# An antibody Fv against a bacterial winged helix-turn-helix protein

A lysine stands near the end of a helix in the target, a bacterial winged helix-turn-helix domain-containing protein. It offers a binder both a hydrocarbon stem and a charged tip, just before the chain turns through a short loop into the next helix.

Target sequence: MQETIGMTAGLVWNYLNTNGPATTLKLKSALGISNSQLHLALGWLARENKIEITQLKHTCRISLGQ

Starting Fv: VH: QVQLQESGPGLVKPSETLSLTCTVSGGSVSDSKYYNGWIRQPPGKGLEWIGSILTSEVTLYNPSLKSRVTISVDTSKNQFSLKMNSMTAADTAVYYCARFPHNDDDDSSREARLVILYWGQGTLVTVSS VL: QSALTQPPSVSGAPGQRVAISCTGSSAGILFYYNIHWYQQLPRTAPKLLIYGYNNRPSGVPDRFSGSQSGTSASLVITGLQPEDEADYFCQSYDPRLVLHVFGTGTKVTVL

This is the structural model for those sequences.
Amino acid sequence: MQETIGMTAGLVWNYLNTNGPATTLKLKSALGISNSQLHLALGWLARENKIEITQLKHTCRISLGQ
Amino acid sequence: QVQLQESGPGLVKPSETLSLTCTVSGGSVSDSKYYNGWIRQPPGKGLEWIGSILTSEVTLYNPSLKSRVTISVDTSKNQFSLKMNSMTAADTAVYYCARFPHNDDDDSSREARLVILYWGQGTLVTVSS
Amino acid sequence: QSALTQPPSVSGAPGQRVAISCTGSSAGILFYYNIHWYQQLPRTAPKLLIYGYNNRPSGVPDRFSGSQSGTSASLVITGLQPEDEADYFCQSYDPRLVLHVFGTGTKVTVL
């Protein structure tokens, strides 16, 4: 579990770097991971100031930060 | 019991567009718990994933085919479709529609993640002049 | 493109044990996801045989089992029967390519 959180965070970062901003549903789908895995990875990246989370009406859009 | 049935032409001319439809019975094409997708197999060869769609919100495509593939859903007919442009002889294959779970957080979904649970019977598409 | 490598063929006499390997690269992201196995009888669609670690869907005999270690997975058939003569494919996922990846396929011949 713990070692996979860091790996999943890397996959999210690489996806955003290659494909640009994405919704949480798109990230979950493209990476083939669970909601729990995605949110743990997003927490990891947010703590490191690597992403920005934009609240949309019914979803979130995730983008790389500064 | 979910069943999938492909329909469409068995013969396509080079450079033209393939159009296939998959009819879902015993379940809903709009069920957010399942991806609906397409897989092909050239005669005597292995399997290649073409792409998948979750409801009408998310589409994913094999990177090698992405520029010429479109997958869509028709909820009123409980169908999903494949369009593939610029067909060549190399695209001759049996085309399968398929359905596989969208991952939930329950324990069984971890071991079944990305498994292809449902396959259609397949339809041979030949690309020939 | 990522690939899962399988032997092209294996054979055995009825009642014997055969094993089919499925090997990814040592970079190994494919084995972060589970390996699934499919049986394809001649001129039919593939059907799910083993999913996850070693789960058999209803109707699959217990002579079929799977295992996974490191960058390799195996499908084992004990008590080989004539009806087991088929092609067998493993499958996994490459999240960097956003790609469902199938093994190269193994033809099992019953002697």

Every structure and outcome here was computed, so each is a model's estimate and none is a measurement. Numbering is sequential along each chain. Binder residues carry the prefix VH or VL, and all others belong to the target. A script made each design by editing the best one so far, called the parent.

In the starting complex the lysine, K28, was hydrogen bonded to VH H102 of CDR-H3. CDR-H2 lay along the same helix, covering L25, K26, S29 and A30. The light chain bonded to the backbone of A30 and L31 and reached across to an earlier helix bearing M7, T8, L11 and Y15.

## The helix end at S29 and A30

The first design, VH T59D/D105L with VL Y93N, was predicted to bind far worse. In the parent, VL Y93 of CDR-L3 had rested against A30 and L31 and bonded to the A30 backbone. VH T59 had made a backbone hydrogen bond with K26, while VH D105 had no steady partner. The variant could not be placed reliably. Losing the aromatic ring was a plausible cost, but the three edits could not be separated, and none was kept.

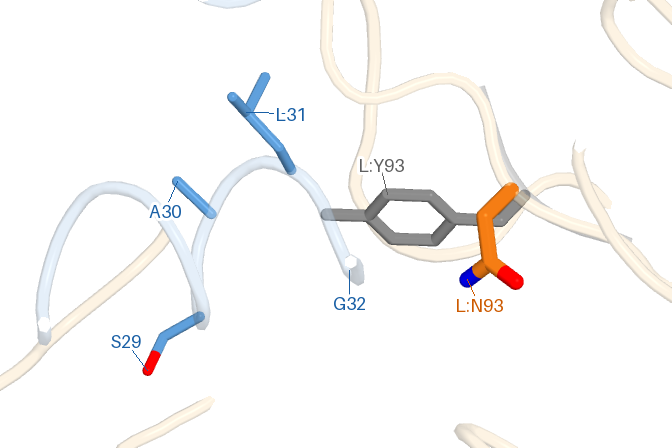
VL Y93N beside target S29, A30, L31 and G32, with the old side chain in gray, the new one in orange and target residues in blue. Here and below, any dashes link polar atoms that lie close in one sampled model; a bond that most other predictions lack is treated as absent in the text.

VH Y35F/N103Y with VL R96I improved predicted binding. In CDR-H1, VH F35 still lay against S29, though without the hydroxyl that had bonded to it. VH Y103 only grazed K28, I33 and S34, and VL I96 of CDR-L3 only brushed L11 and N14. Elsewhere, VH D105 gained hydrogen bonds to S34 and the S36 backbone, and VL P95 left L31. A better seating of CDR-H3 may have helped, although no single edit could be credited. This design became the parent.

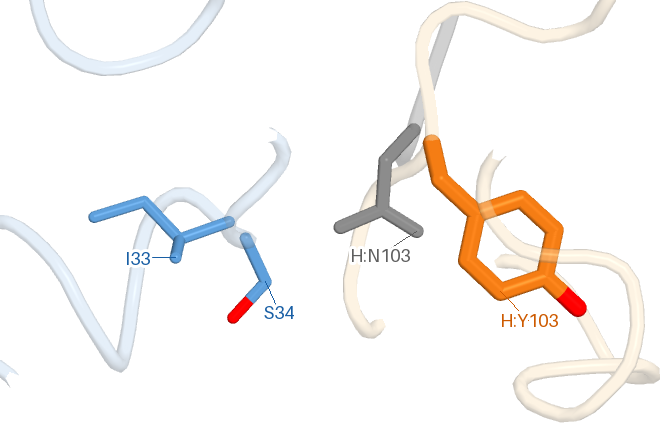
VH N103Y beside target I33 and S34.

## Either side of the short loop

With VH R113K, in CDR-H3, predicted binding was reduced. Arginine had hydrogen bonded to Q37, whereas lysine made only glancing contact with G32 and Q37. The bonds from VH H102 to K28 and from VH D105 to the S36 backbone also disappeared. Lysine keeps the charge but is shorter and lacks the flat guanidinium group, and the exchange seemed to disturb other parts of the CDR.

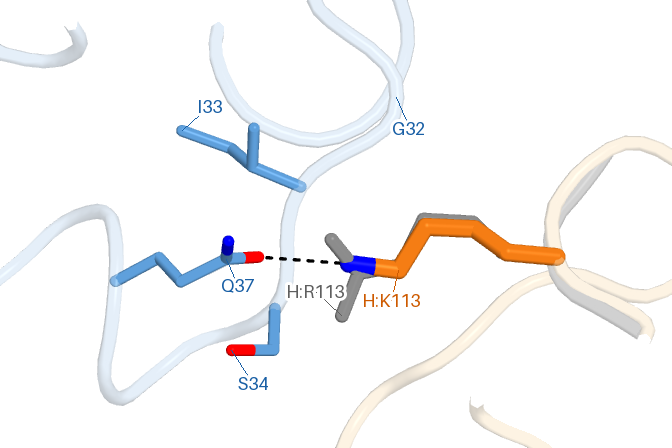
VH R113K with target G32, I33, S34 and Q37.

VH V58Y, in CDR-H2, brought a large predicted loss. Valine had fitted against both L25 and K26, but tyrosine retained only L25. Nearby, VH E57 came away from L25, VH L60 left S29, and VH H102 lost its bond to K28. A new bond from VH D104 to the N35 backbone did not compensate. The ring was probably too bulky to let CDR-H2 lie close to the helix.

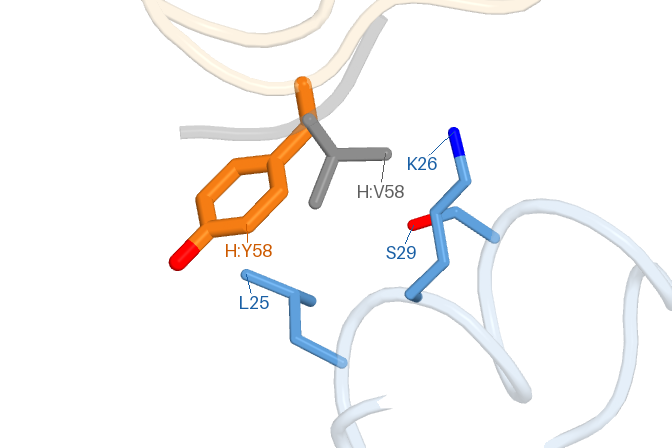
VH V58Y next to target L25, K26 and S29.

## From L25 to L31

The design carrying VH E57K/H102I and VL I96Q was predicted to bind far worse. VH E57 had leaned on L25, VH H102 had both touched and hydrogen bonded to K28, and VL I96 had skimmed L11 and N14. No dependable pose emerged, so the new contacts were unknown. A charge reversal near K26 and K28 might have been unfavorable, but it was never tested alone.

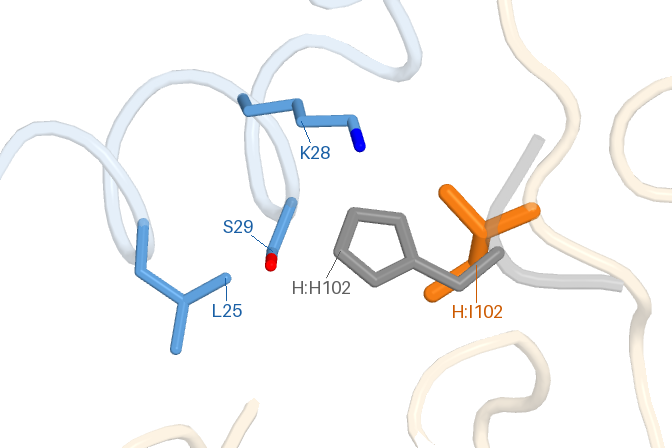
VH H102I near target L25, K28 and S29, with the variant laid onto the parent's pose.

Predicted binding fell sharply with VL Y93H alone. The tyrosine had covered A30 and L31 while bonding to the A30 backbone, and with histidine the model found no convincing placement for the Fv. Histidine is aromatic and can donate a hydrogen bond, but its reach is shorter. Like the earlier design containing asparagine here, this suggested that the position needed the full length of tyrosine.

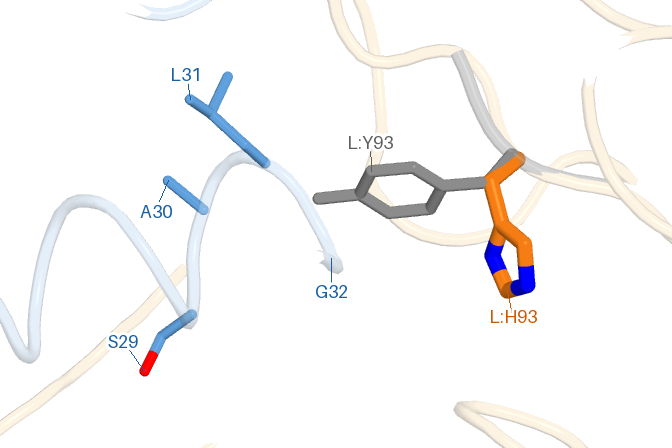
VL Y93H near target S29, A30, L31 and G32, with the variant laid onto the parent's pose.

## CDR-H3 and the neighborhood of K28

VH F100T gave a predicted gain and was carried forward. Neither side chain at this position, early in CDR-H3, made a lasting contact with the target, so the contacts did not explain the result. The hydrogen bond from VH H102 to K28 was lost, which suggested that it was dispensable.

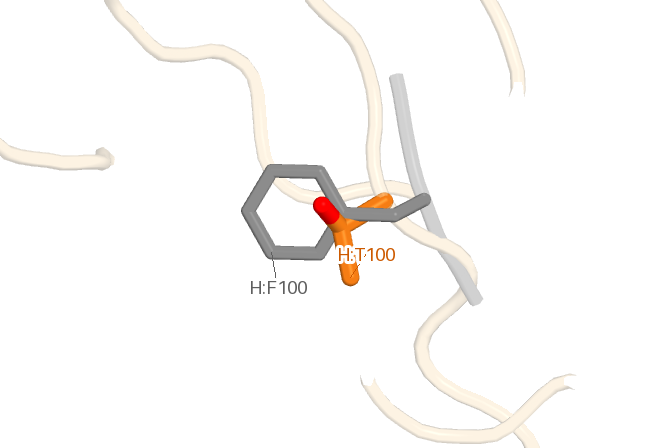
VH F100T, with no target residue close enough to be drawn.

VH D104F greatly reduced predicted binding. In the new parent, this aspartate formed a salt bridge with K28. Phenylalanine put a large, uncharged ring in place of the carboxylate, and the variant had no trustworthy pose. The charge pair was probably an anchor for CDR-H3, although the added bulk may also have mattered.

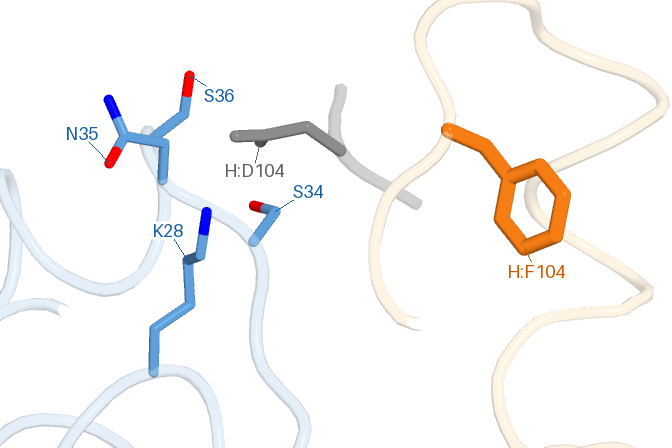
VH D104F near target K28, S34, N35 and S36, with the variant laid onto the parent's pose.

VH V58I left predicted binding essentially unchanged, and the parent was retained. Isoleucine met L25 and K26 just as valine had, while VH D104 picked up a hydrogen bond to N35. Set beside the tyrosine result, this implied room for one more carbon on a branched aliphatic side chain, but not for a large ring.

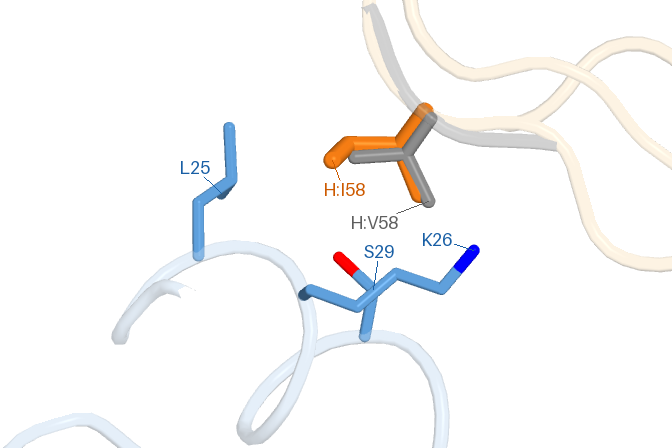
VH V58I next to target L25, K26 and S29.

## CDR-H3 over G32, I33 and S34

VH R113E made little difference to predicted binding and was not adopted. Arginine had lain against S34 and bonded to Q37, while glutamate merely brushed G32, I33 and S34. New hydrogen bonds joined VH H102 and the VH Y103 backbone to K28, and VH D104 to N35, perhaps offsetting the loss. Since lysine had fared poorly and glutamate was tolerated, charge alone did not account for this position.

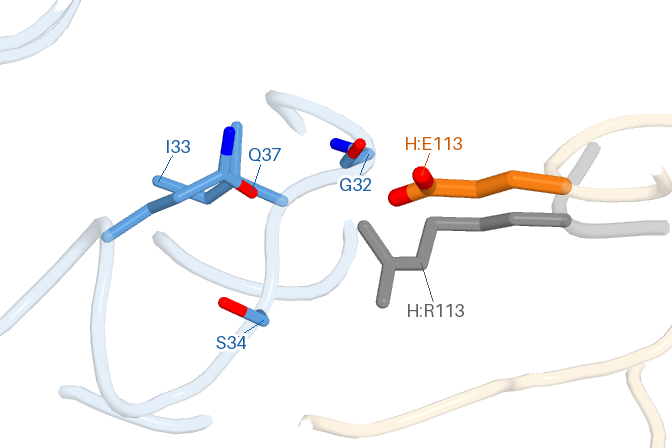
VH R113E with target G32, I33, S34 and Q37.

The VH D107S design was predicted to bind better and became the parent. Neither aspartate nor serine held a steady target contact. However, VH Y103 now settled onto I33 and S34, and VH L60 onto K26, while the bonds from VH R113 to Q37 and from VL Y32 to T8 were lost. Removing one charge from a run of aspartates may have eased repulsion within CDR-H3 and let it fit differently.

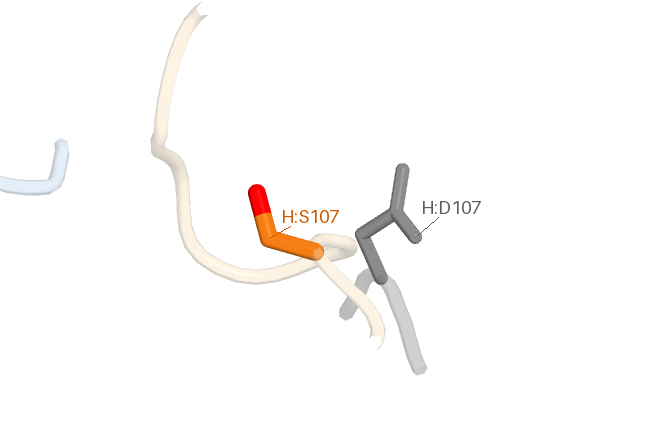
VH D107S, with no target residue near enough to be drawn.

A predicted loss followed VH Y103D. The ring's contact with I33 and S34 gave way to a backbone hydrogen bond with K28. The bonds to Q37 and T8 returned and VH H102 rested on K28, but VH L60 left K26, VH D104 lost its bond to the N35 backbone, and VH D105 lost its bond to S34. In this parent, tyrosine appeared both to cover the target loop and to help position the neighboring aspartates.

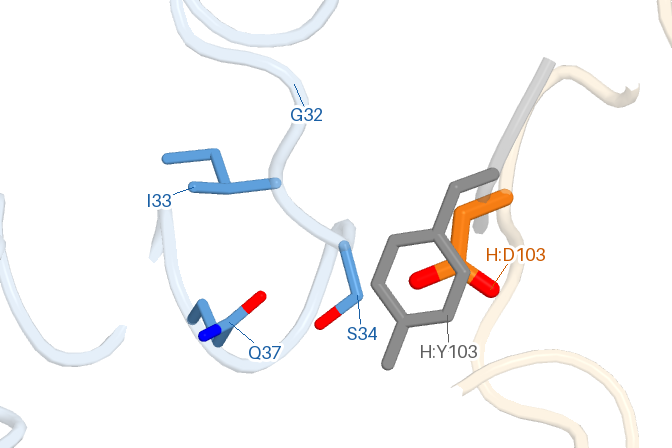
VH Y103D beside target G32, I33, S34 and Q37.

## Across the heavy-chain face

VH L54M/Y103W/D105S was predicted to bind far worse. The Fv took a different pose, in which VH M54 met L31 where leucine had met L25. VH W103, away from I33 and S34, lay against T4, M7 and L11 and bonded to T8. VH S105 kept none of the aspartate's hydrogen bonds to S34 and S36. The new contacts apparently could not replace the old arrangement, though the share of each edit was unknown.

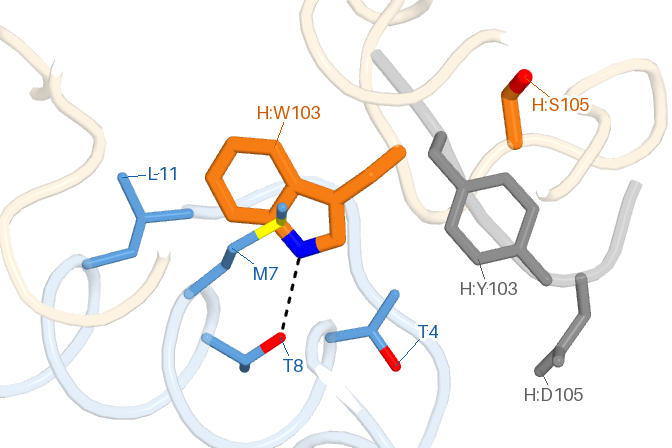
VH Y103W/D105S with target T4, M7, T8 and L11, the old binder laid onto the new pose.

VH E57L/V58A/L114R produced a large predicted loss. VH L57 preserved the contact with L25, but VH A58 gave up L25 and K26 and scarcely reached S29. In CDR-H3, VH R114 bonded to the S29 backbone, whereas leucine had grazed G32. VL Y33 also parted from E3. Alanine may have been too small for the space valine filled, but the accompanying edits left that uncertain.

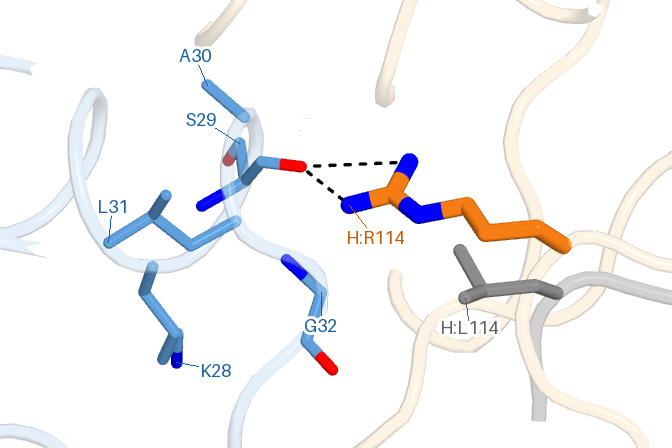
VH L114R beside target K28, S29, A30, L31 and G32.

VH R113K, tried again on the current parent, sharply reduced predicted binding. By now the arginine formed a salt bridge with E3 and a hydrogen bond to the G32 backbone. Lysine kept the latter and added one to Q37, but lost E3. VH Y103 lifted off I33 and S34, VH D104 switched to a backbone-to-backbone bond with N35, and VH D106 gained bonds to S34 and S36. As before, a conservative exchange seemed to rearrange CDR-H3 well beyond the edited position.

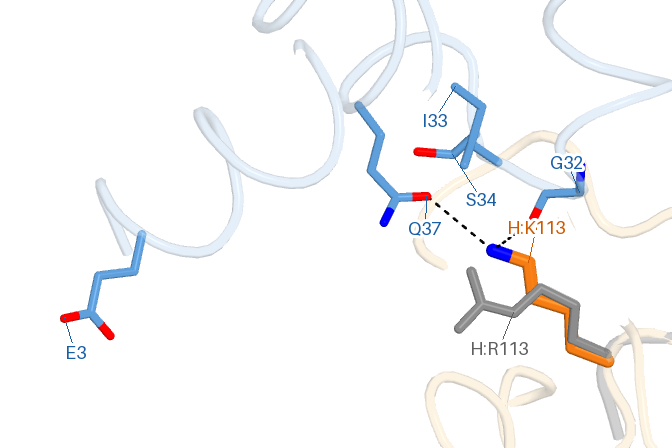
VH R113K with target E3, G32, I33, S34 and Q37.

## The whole interface

The best design carried VH Y35F/F100T/N103Y/D107S and VL R96I. It was predicted to bind far better than the starting Fv, and its interface was modelled with confidence.

Final Fv: VH: QVQLQESGPGLVKPSETLSLTCTVSGGSVSDSKYFNGWIRQPPGKGLEWIGSILTSEVTLYNPSLKSRVTISVDTSKNQFSLKMNSMTAADTAVYYCARTPHYDDDSSSREARLVILYWGQGTLVTVSS VL: QSALTQPPSVSGAPGQRVAISCTGSSAGILFYYNIHWYQQLPRTAPKLLIYGYNNRPSGVPDRFSGSQSGTSASLVITGLQPEDEADYFCQSYDPILVLHVFGTGTKVTVL

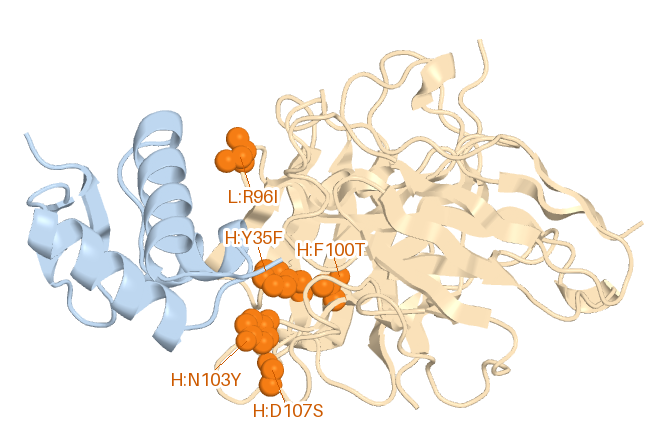
The whole final complex, with the target in pale blue, the binder in pale orange and side chains that differ from the start as orange spheres.

The predictions favored close, largely nonpolar contact along the helix from L25 to L31. That meant a medium-sized, branched aliphatic side chain at VH 58, supported by VH F35, L54 and L60, and a tyrosine at VL 93 to reach the A30 backbone. In the final model, light-chain aromatic and aliphatic residues also covered M7, L11 and Y15.

In CDR-H3, they favored aspartate at VH 104 opposite K28 and tyrosine at VH 103 over I33 and S34. VH D105 bonded to S34 and S36, although it was never edited alone. VH R110 and VH R113 paired with E3, and arginine was preferred to lysine at VH 113, though glutamate was tolerated in an earlier parent. Small, neutral polar residues were favored at VH 100 and VH 107, away from direct contact. The edits to avoid, by these predictions, were a large ring at VH 58 or VH 104, a shorter side chain at VL 93, aspartate at VH 103 and lysine at VH 113.